The target is the UV protection and mutation protein from Yersinia.

Target sequence: MSAFGNAAQDYIEKRIDINEHCIVHPAATFFMTAEGESLIEAGIHHGALLVIDRSLPAKHGDIVVATIGGEFSIKRLYLRPTPRLEALNAGTPALILCEGDEDLVIFGVITFCINKLR

Starting nanobody sequence: QVQLQESGGGLVQPGGSLRLSCAASGFIIKTIYESWVRQAPGEGREWVSGIDGDTGITDYADSVKGRFTIARDNVKNTLYLLMDSLKSDDTAVYYCAKLETILVNGGLYSRQSWGQGTQVTVSS

Predicted complex (target, then binder):
Amino acid sequence: MSAFGNAAQDYIEKRIDINEHCIVHPAATFFMTAEGESLIEAGIHHGALLVIDRSLPAKHGDIVVATIGGEFSIKRLYLRPTPRLEALNAGTPALILCEGDEDLVIFGVITFCINKLR
Amino acid sequence: QVQLQESGGGLVQPGGSLRLSCAASGFIIKTIYESWVRQAPGEGREWVSGIDGDTGITDYADSVKGRFTIARDNVKNTLYLLMDSLKSDDTAVYYCAKLETILVNGGLYSRQSWGQGTQVTVSS
Repeated sequence: MSAFGNAAQDYIEKRIDINEHCIVHPAATFFMTAEGESLIEAGIHHGALLVIDRSLPAKHGDIVVATIGGEFSIKRLYLRPTPRLEALNAGTPALILCEGDEDLVIFGVITFCINKLR
Repeated sequence: QVQLQESGGGLVQPGGSLRLSCAASGFIIKTIYESWVRQAPGEGREWVSGIDGDTGITDYADSVKGRFTIARDNVKNTLYLLMDSLKSDDTAVYYCAKLETILVNGGLYSRQSWGQGTQVTVSS
């Protein structure tokens, strides 16, 4: 038997309740399904279940759900050196927050992504 | 609603110093990012300096490094920009900009707010 079998046994014996693991703040937790291919470079596949926590203040490097001009989008927030929202696919220019976009609202922080691989 | 008010601008000679202040009013749950942004006549906005609200890490544009200092007084909820060794190229309207979590109609939202600006003029 290969060494893979022993490593797999260690993982299988650990019990996890997915609701308990992913829903830290139930009153502030929301879910959405990722659509399309625009998020794949962040490891978010079409159809992935996204867990959103609205109680968390966004931090540098977080993936957030934001509205820009009334449209929801999923972006990565960077605060340094300048605050910006970057798309999760190549080729889309960053939105530079210091340029005065007052229509920007961050809805919440994405804490988990559950991809369906089959 | 959060309102931001800058003050401390004025006319100063090259080599002089100024301290800008940005006072916030309104109820703020959490500050995510605070910054100073300037706009010279006929130019676009230029980021000057900022503070990461979680880590306290400060950053500066290359044009102001070593001359400007950003600081925050958490008791007064006031952001400062200490400006030394001022040059004519620093002439601009200086804006305070903050990204903050606020409570609006029963929901928590994070939004960017801007002040009205304060004029800094450096001339001999």

Every structure here is computed, and every outcome comes from comparing predicted interfaces, not from measurement.

## Round 1: positions 99 and 110

The first variant carries Leu99→Lys + Ser110→Met, both in the binder's CDR3 loop. Leu99 only grazes target Leu79 and Ile106, while Ser110 rests against that isoleucine and shares a backbone hydrogen bond with it.

All told, the variant is predicted to bind far more weakly, and the starting sequence remains the best design so far. No reliable bound structure emerges. A lysine charge near hydrophobic side chains may be costly, but the two effects cannot be separated.

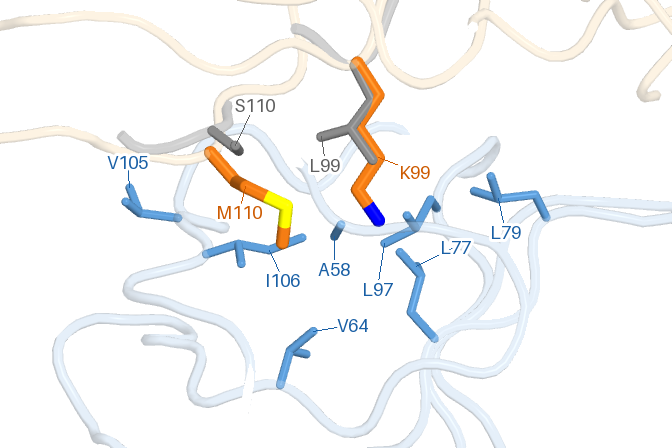
Leu99→Lys + Ser110→Met laid onto the earlier pose, with old side chains gray, new ones orange, and target residues, including Leu79 and Ile106, blue. Throughout, dashed lines are the polar contacts of just the one model drawn; some don't hold up in repeat predictions, and the text doesn't count them.

## Round 2: positions 57 and 111

Ile57→Glu + Arg111→Val replaces a CDR2 residue lying against target Arg80 and a CDR3 residue lying against target Val105.

The prediction flags a large affinity loss, and the pair is dropped. The variant cannot be placed with confidence, so lost packing at either site is only a possible cause.

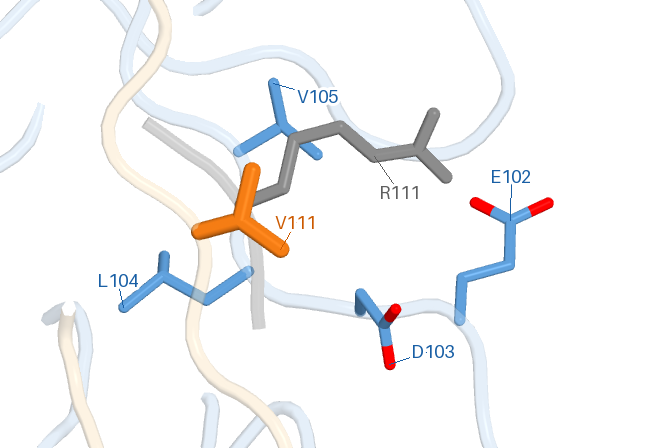
Arg111→Val beside target Glu102, Asp103, Leu104 and Val105.

## Round 3: position 32

Ile32→Val shortens a CDR1 side chain that touches target Ala58 and Leu79.

Predicted affinity falls sharply, so isoleucine stays. No dependable pose is found, although only one methylene group is missing. The hydrophobic contact may need isoleucine's full reach.

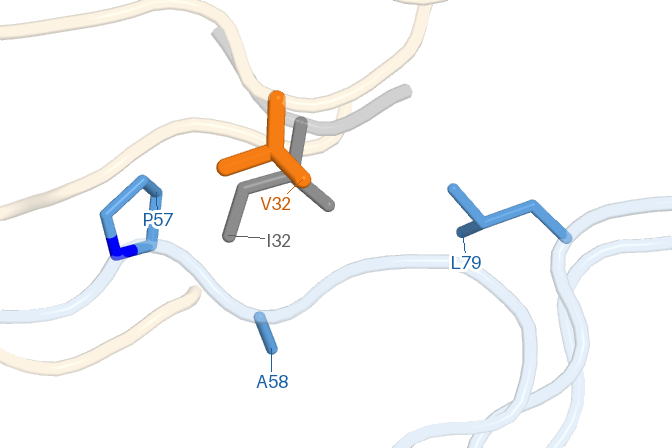
Ile32→Val with target Pro57, Ala58 and Leu79.

## Round 4: position 110

Ser110→Trp puts the largest side chain where the binder's backbone pairs with that of target Ile106.

Overall, the variant is expected to bind much more weakly and is set aside. Its binding geometry is uncertain, but a broad, rigid indole plausibly cannot fit while the two backbones stay close enough to bond.

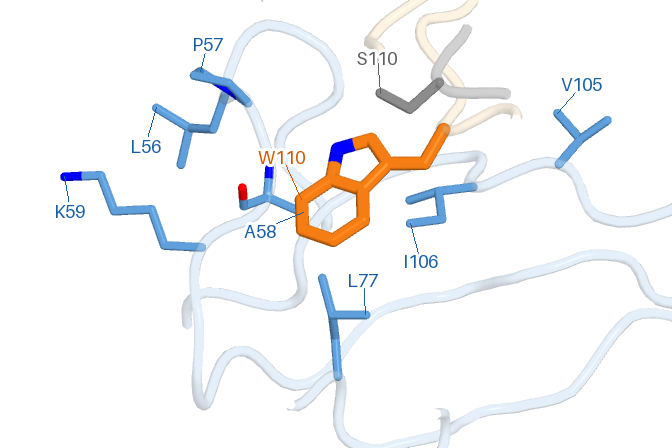
Ser110→Trp superimposed on the earlier pose, among target Pro57, Ala58, Leu77 and Ile106.

## Round 5: positions 32 and 112

Ile32→Phe + Gln112→Ile alters two loops. Binder Ile32 meets target Ala58 and Leu79, while Gln112, in CDR3, leans on target Leu97 and hydrogen-bonds to its backbone.

A large loss of affinity is flagged in the computation, and the starting design stands. No trustworthy complex is available to inspect. An aromatic ring may suit position 32 poorly, though either mutation could be responsible.

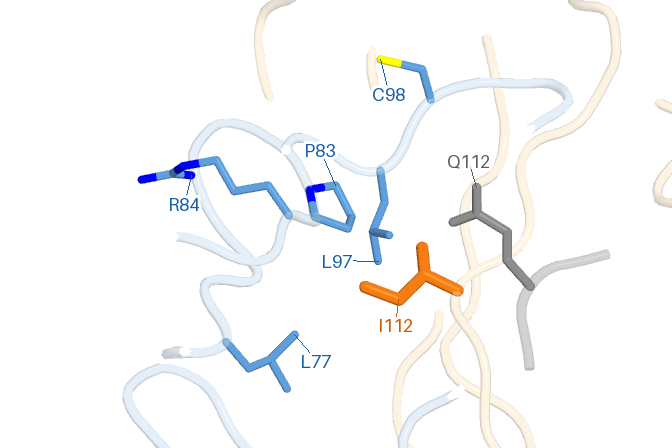
Gln112→Ile near target Pro83, Leu97 and Cys98.

## Round 6: position 52

Asp52→Gly removes a CDR2 side chain that contacts target Arg80 and forms a salt bridge with it.

Predicted affinity drops steeply, and aspartate is retained. The model settles on no convincing arrangement. Glycine cannot pair with the arginine's charge and also makes a loop more flexible, and either could matter.

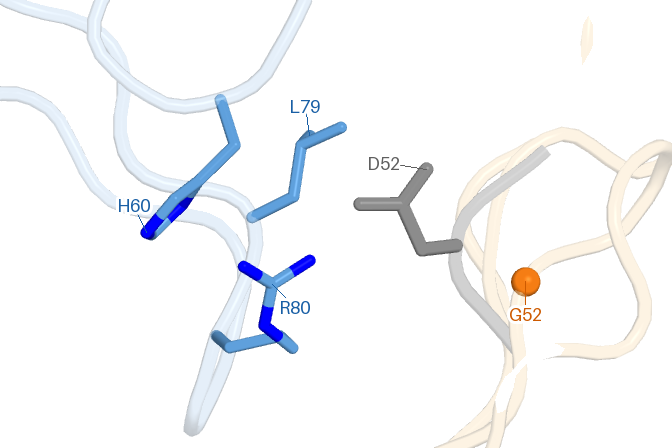
Asp52→Gly with target His60, Leu79 and Arg80.

## Round 7: positions 33 and 109

Tyr33→Pro + Tyr109→Glu replaces two aromatic residues. Tyr33, in CDR1, covers target Leu79 and Pro83, and Tyr109, in CDR3, touches target Val105.

Taken together, the mutations are predicted to weaken binding greatly, and the variant is discarded. Its contacts cannot be read reliably. Proline gives up the aromatic surface and constrains the backbone, a plausible cause that this pairing does not isolate.

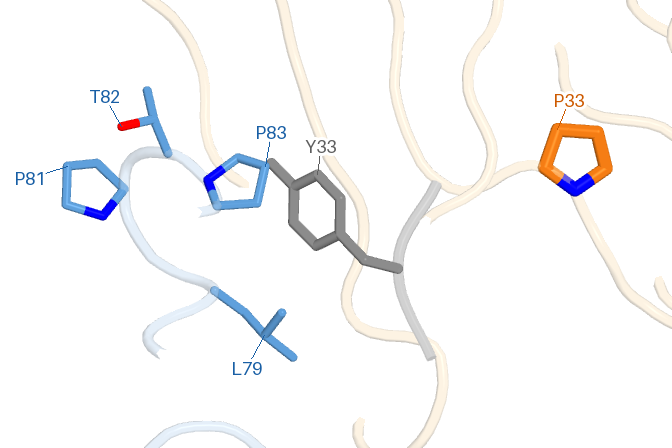
Tyr33→Pro laid onto the earlier pose, beside target Leu79, Pro81, Thr82 and Pro83.

## Round 8: positions 99 and 112

Leu99→Thr + Gln112→Met changes the binder leucine that brushes target Leu79 and Ile106, and the glutamine bonded to the backbone of target Leu97.

The model flags a severe affinity loss, leaving the starting design in place. Threonine offers less hydrophobic surface and methionine lacks glutamine's amide, but without a credible pose the cause stays open.

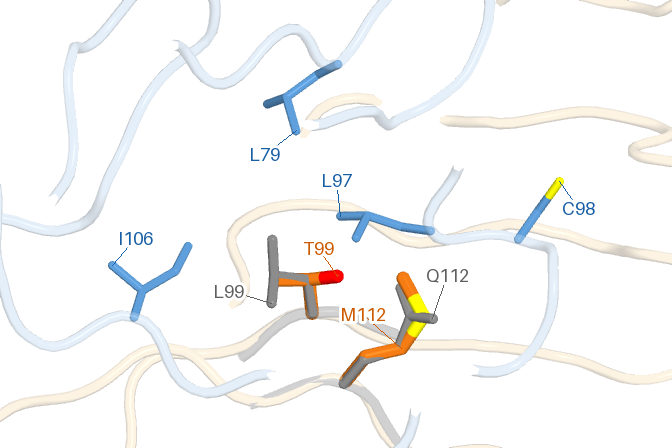
Leu99→Thr + Gln112→Met overlaid on the earlier pose, with target Leu79, Leu97, Cys98 and Ile106.

## Round 9: positions 107 and 112

Gly107→His + Gln112→Ile falls within CDR3. Gly107 has no lasting contact with the target, whereas Gln112 touches and hydrogen-bonds to target Leu97.

Predicted affinity rises greatly, and this becomes the best design so far. Binder Ile112 now meets target Leu104, while His107 finds no steady partner. In the framework, Ala97 reaches target Cys98, and Trp47 trades target Pro81 and Cys98 for packing and a backbone hydrogen bond with Glu99. Binder Ser110 loses its packing against target Ile106.

The new hydrophobic contact may help, but Ile112 was also in the rejected variant of round 5, and neither mutation can take the credit alone.

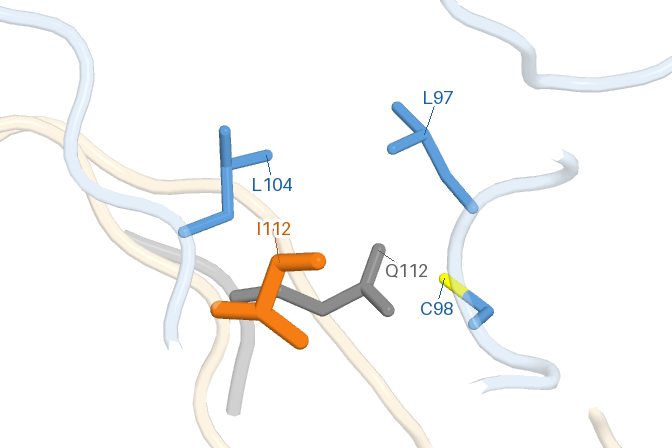
Gln112→Ile with target Leu97, Cys98 and Leu104.

## Round 10: position 52

Asp52→Glu lengthens the binder's acidic side chain, which at this stage touches target Leu79 and Arg80 and forms a salt bridge with the latter.

All told, the variant is predicted to bind far more weakly and is not kept. Glu52 preserves the bridge and the Leu79 contact but no longer packs against the arginine. Elsewhere, binder Asp54 loses target Lys59, framework contacts shift, and binder Arg111 gains a salt bridge to target Asp103. In this setting, the extra length seems to disturb the surrounding fit.

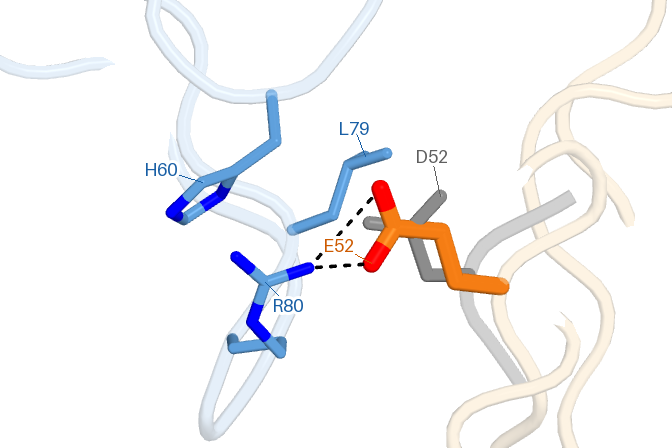
Asp52→Glu beside target His60, Leu79 and Arg80.

## Round 11: position 109

Tyr109→Glu, now on its own, replaces the binder ring that lies against target Val105.

The prediction flags an affinity gain, and the mutation is carried forward. Glu109 keeps the valine contact and adds a salt bridge to target Arg54, the likely source of the benefit. Binder Ser110 and Arg111 regain packing with target Ile106 and Val105, while binder Trp47 lets go of target Glu99. The result casts suspicion on the proline in round 7, although the surrounding sequence differs.

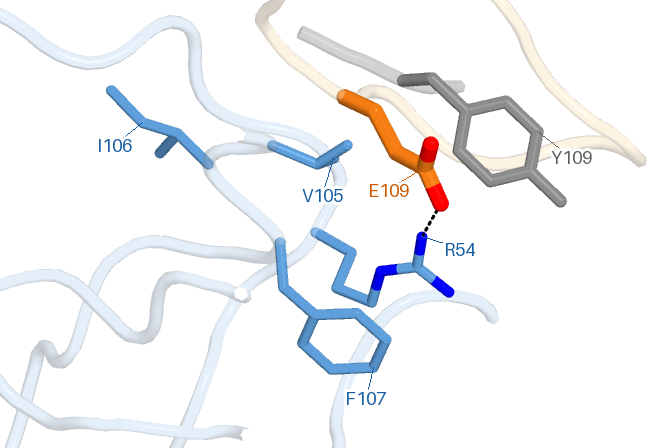
Tyr109→Glu with target Arg54, Val105, Ile106 and Phe107.

## Round 12: positions 59 and 110

Asp59→Thr + Ser110→Met changes a CDR2 residue touching target Pro81 and the serine paired with target Ile106.

Predicted affinity stays about the same, so neither is adopted. Met110 keeps the backbone bond and spreads over target Pro57, Ala58, Ile106 and Gly108. Thr59 touches target Arg80 and hydrogen-bonds to the Pro81 backbone. Losses elsewhere, including the bridge from binder Glu109 to target Arg54, may cancel these additions.

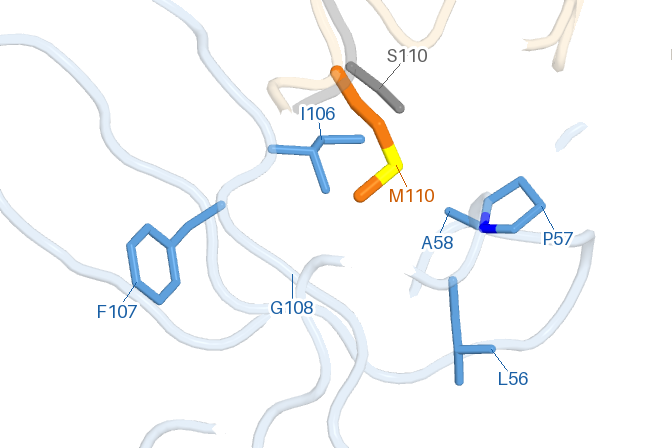
Ser110→Met among target Pro57, Ala58, Ile106 and Gly108.

## Round 13: positions 55 and 107

Thr55→Asp + His107→Gly alters a CDR2 residue that just reaches target Arg80, and removes the histidine, which now rests on target Phe30 and Arg54.

On balance, the variant is expected to bind more weakly and is dropped. Asp55 gains a salt bridge to target Arg80, but binder Asp52 stops packing against that arginine, and Gly107 holds no stable contact. Losing the histidine ring, or crowding acids around one arginine, may outweigh the new bridge.

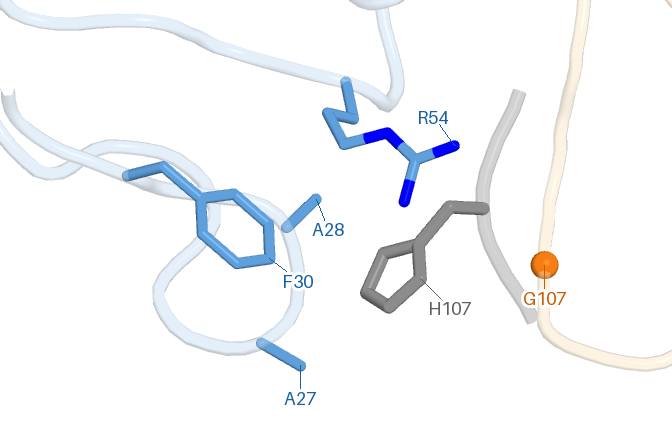
His107→Gly with target Ala27, Ala28, Phe30 and Arg54.

## Round 14: positions 52 and 100

Asp52→Glu + Glu100→Val lengthens the binder's salt-bridge partner for target Arg80 and replaces a CDR3 acid that has no persistent target contact.

A gain in affinity is flagged in the computation, and both mutations join the best design so far. Glu52 keeps the bridge and lies against both target Leu79 and Arg80, while Val100 makes no regular contact. Binder Tyr33 shifts from target Leu79 to Pro81 and Thr82, and binder Leu99 from target Ile106 to Pro83.

Since Glu52 alone fares badly in round 10, its value appears to depend on context. Val100, the intervening Glu109, or both may let the loops accommodate it.

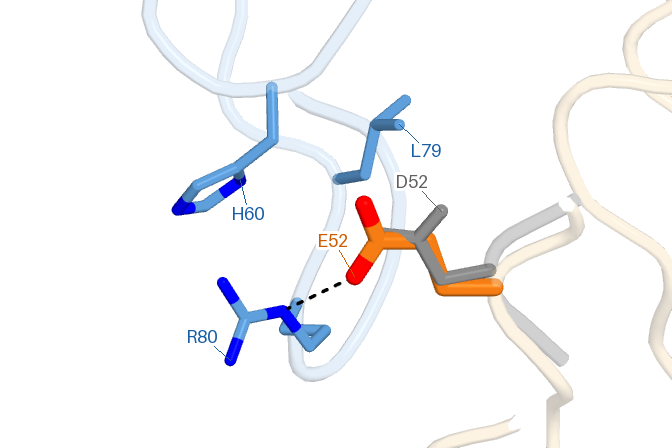
Asp52→Glu near target His60, Leu79 and Arg80.

## Round 15: position 33

Tyr33→Lys replaces a binder residue that now spans target Pro81, Thr82 and Pro83 and hydrogen-bonds to the Pro81 backbone.

Predicted affinity plunges, and tyrosine stays. The variant has no well-defined placement. Aromatic faces pack well against proline rings, and a flexible, charged lysine probably cannot do the same job.

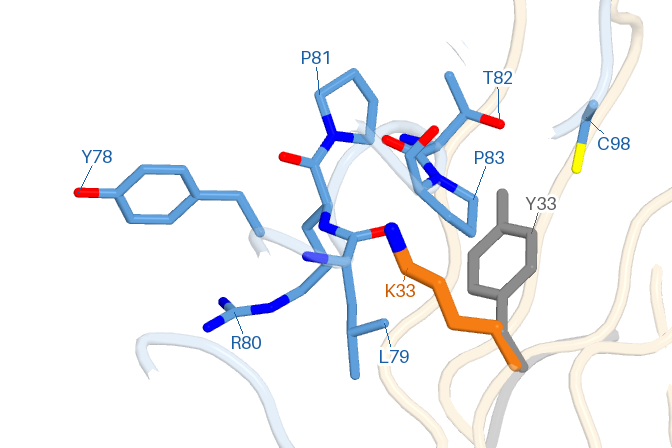
Tyr33→Lys laid onto the earlier pose, beside target Arg80, Pro81, Thr82 and Pro83.

## Round 16: positions 107 and 108

His107→Phe + Leu108→Asp changes CDR3 neighbours. His107 touches target Ala28, Phe30 and Arg54 and hydrogen-bonds to the Ala27 backbone. Leu108 pairs its backbone with that of target Arg54 and lies along Ser55, Leu56 and Pro57.

Altogether, the variant is modelled as binding more weakly and is set aside. Phe107 preserves the packing but loses the hydrogen bond. Asp108 keeps its backbone bond but packs only against target Ser55, and binder Thr101 loses target Pro57. Either the missing polar bond or the reduced hydrophobic cover could explain the decline.

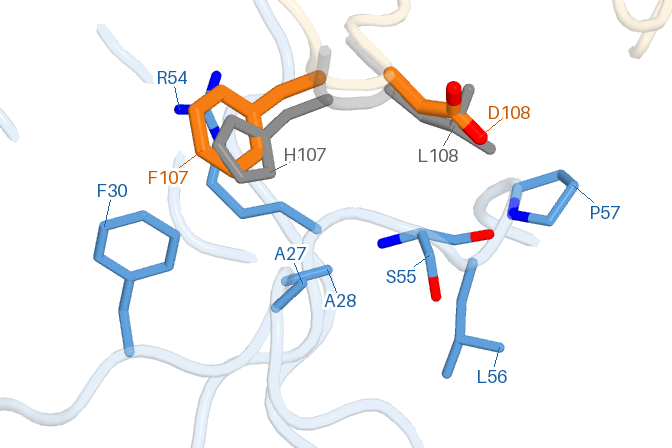
His107→Phe + Leu108→Asp with target Ala27, Phe30, Arg54, Ser55 and Pro57.

## Round 17: positions 57 and 111

Ile57→Gln + Arg111→Trp revisits the binder residues that touch target Arg80 and Val105, respectively.

The prediction flags little change in affinity, and neither mutation is kept. Both contacts survive, Gln57 adds a hydrogen bond to target Arg80, and binder Glu109 gains packing against target Arg54. The new hydrogen bond may do little more than replace one with water.

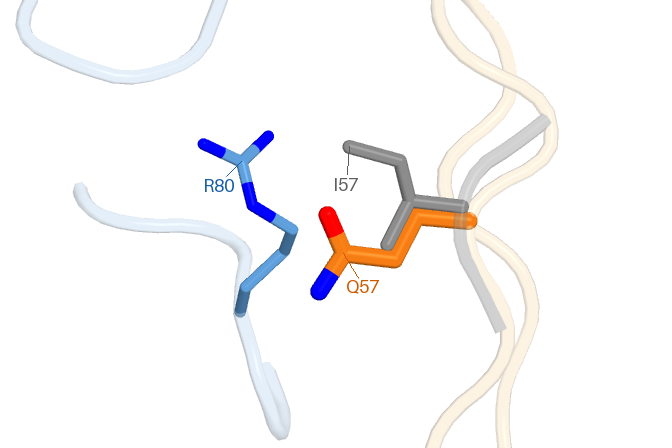
Ile57→Gln beside target Arg80.

## The resulting design and the target's preferences

The best design overall comes from round 14. It carries Asp52→Glu + Glu100→Val + Gly107→His + Tyr109→Glu + Gln112→Ile, has a confidently modelled interface, and is predicted to bind far more strongly than the starting design.

Final sequence: QVQLQESGGGLVQPGGSLRLSCAASGFIIKTIYESWVRQAPGEGREWVSGIEGDTGITDYADSVKGRFTIARDNVKNTLYLLMDSLKSDDTAVYYCAKLVTILVNGHLESRISWGQGTQVTVSS

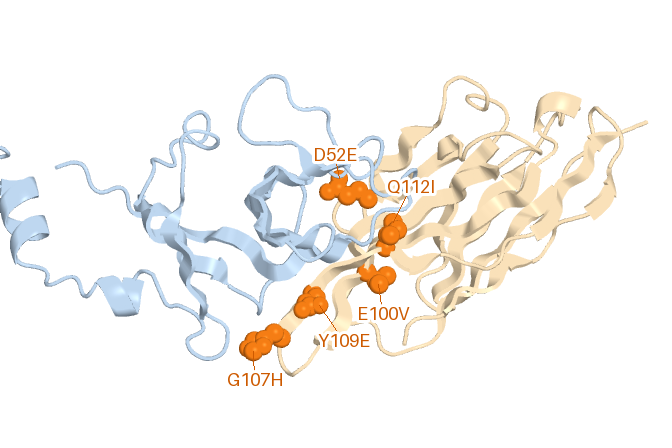
The whole final complex, with the target pale blue, the binder pale orange and the side chains that differ from the start as orange spheres.

The predictions favor a binder that grips two regions. On the target loop from Leu79 to Pro83, they favor isoleucine at binder position 32 against the leucine, tyrosine at 33 across the prolines, and an acid at 52 paired with target Arg80. Whether that acid should be aspartate or glutamate depends on the rest of the binder. Binder Trp47 and Leu99 add hydrophobic support.

In the second region, they favor a CDR3 whose backbone bonds to target Arg54 through position 108 and to target Ile106 through position 110. The preferred side chains are a hydrogen-bonding ring, histidine, at 107, a hydrophobic leucine at 108, and glutamate at 109 to meet the arginine's charge. Serine suffices at 110. Binder Val100 and Ile112 belong to favorable pairs, but their individual worth is unresolved.

The predictions argue against shortening Ile32, putting lysine at 33, removing the acid at 52 or placing tryptophan at 110. Both variants that make position 99 polar also fare badly, though each carries a second mutation. Positions 57, 59 and 111 tolerate some substitutions, but extra polar bonds around target Arg80 bring no predicted gain in the combinations tried.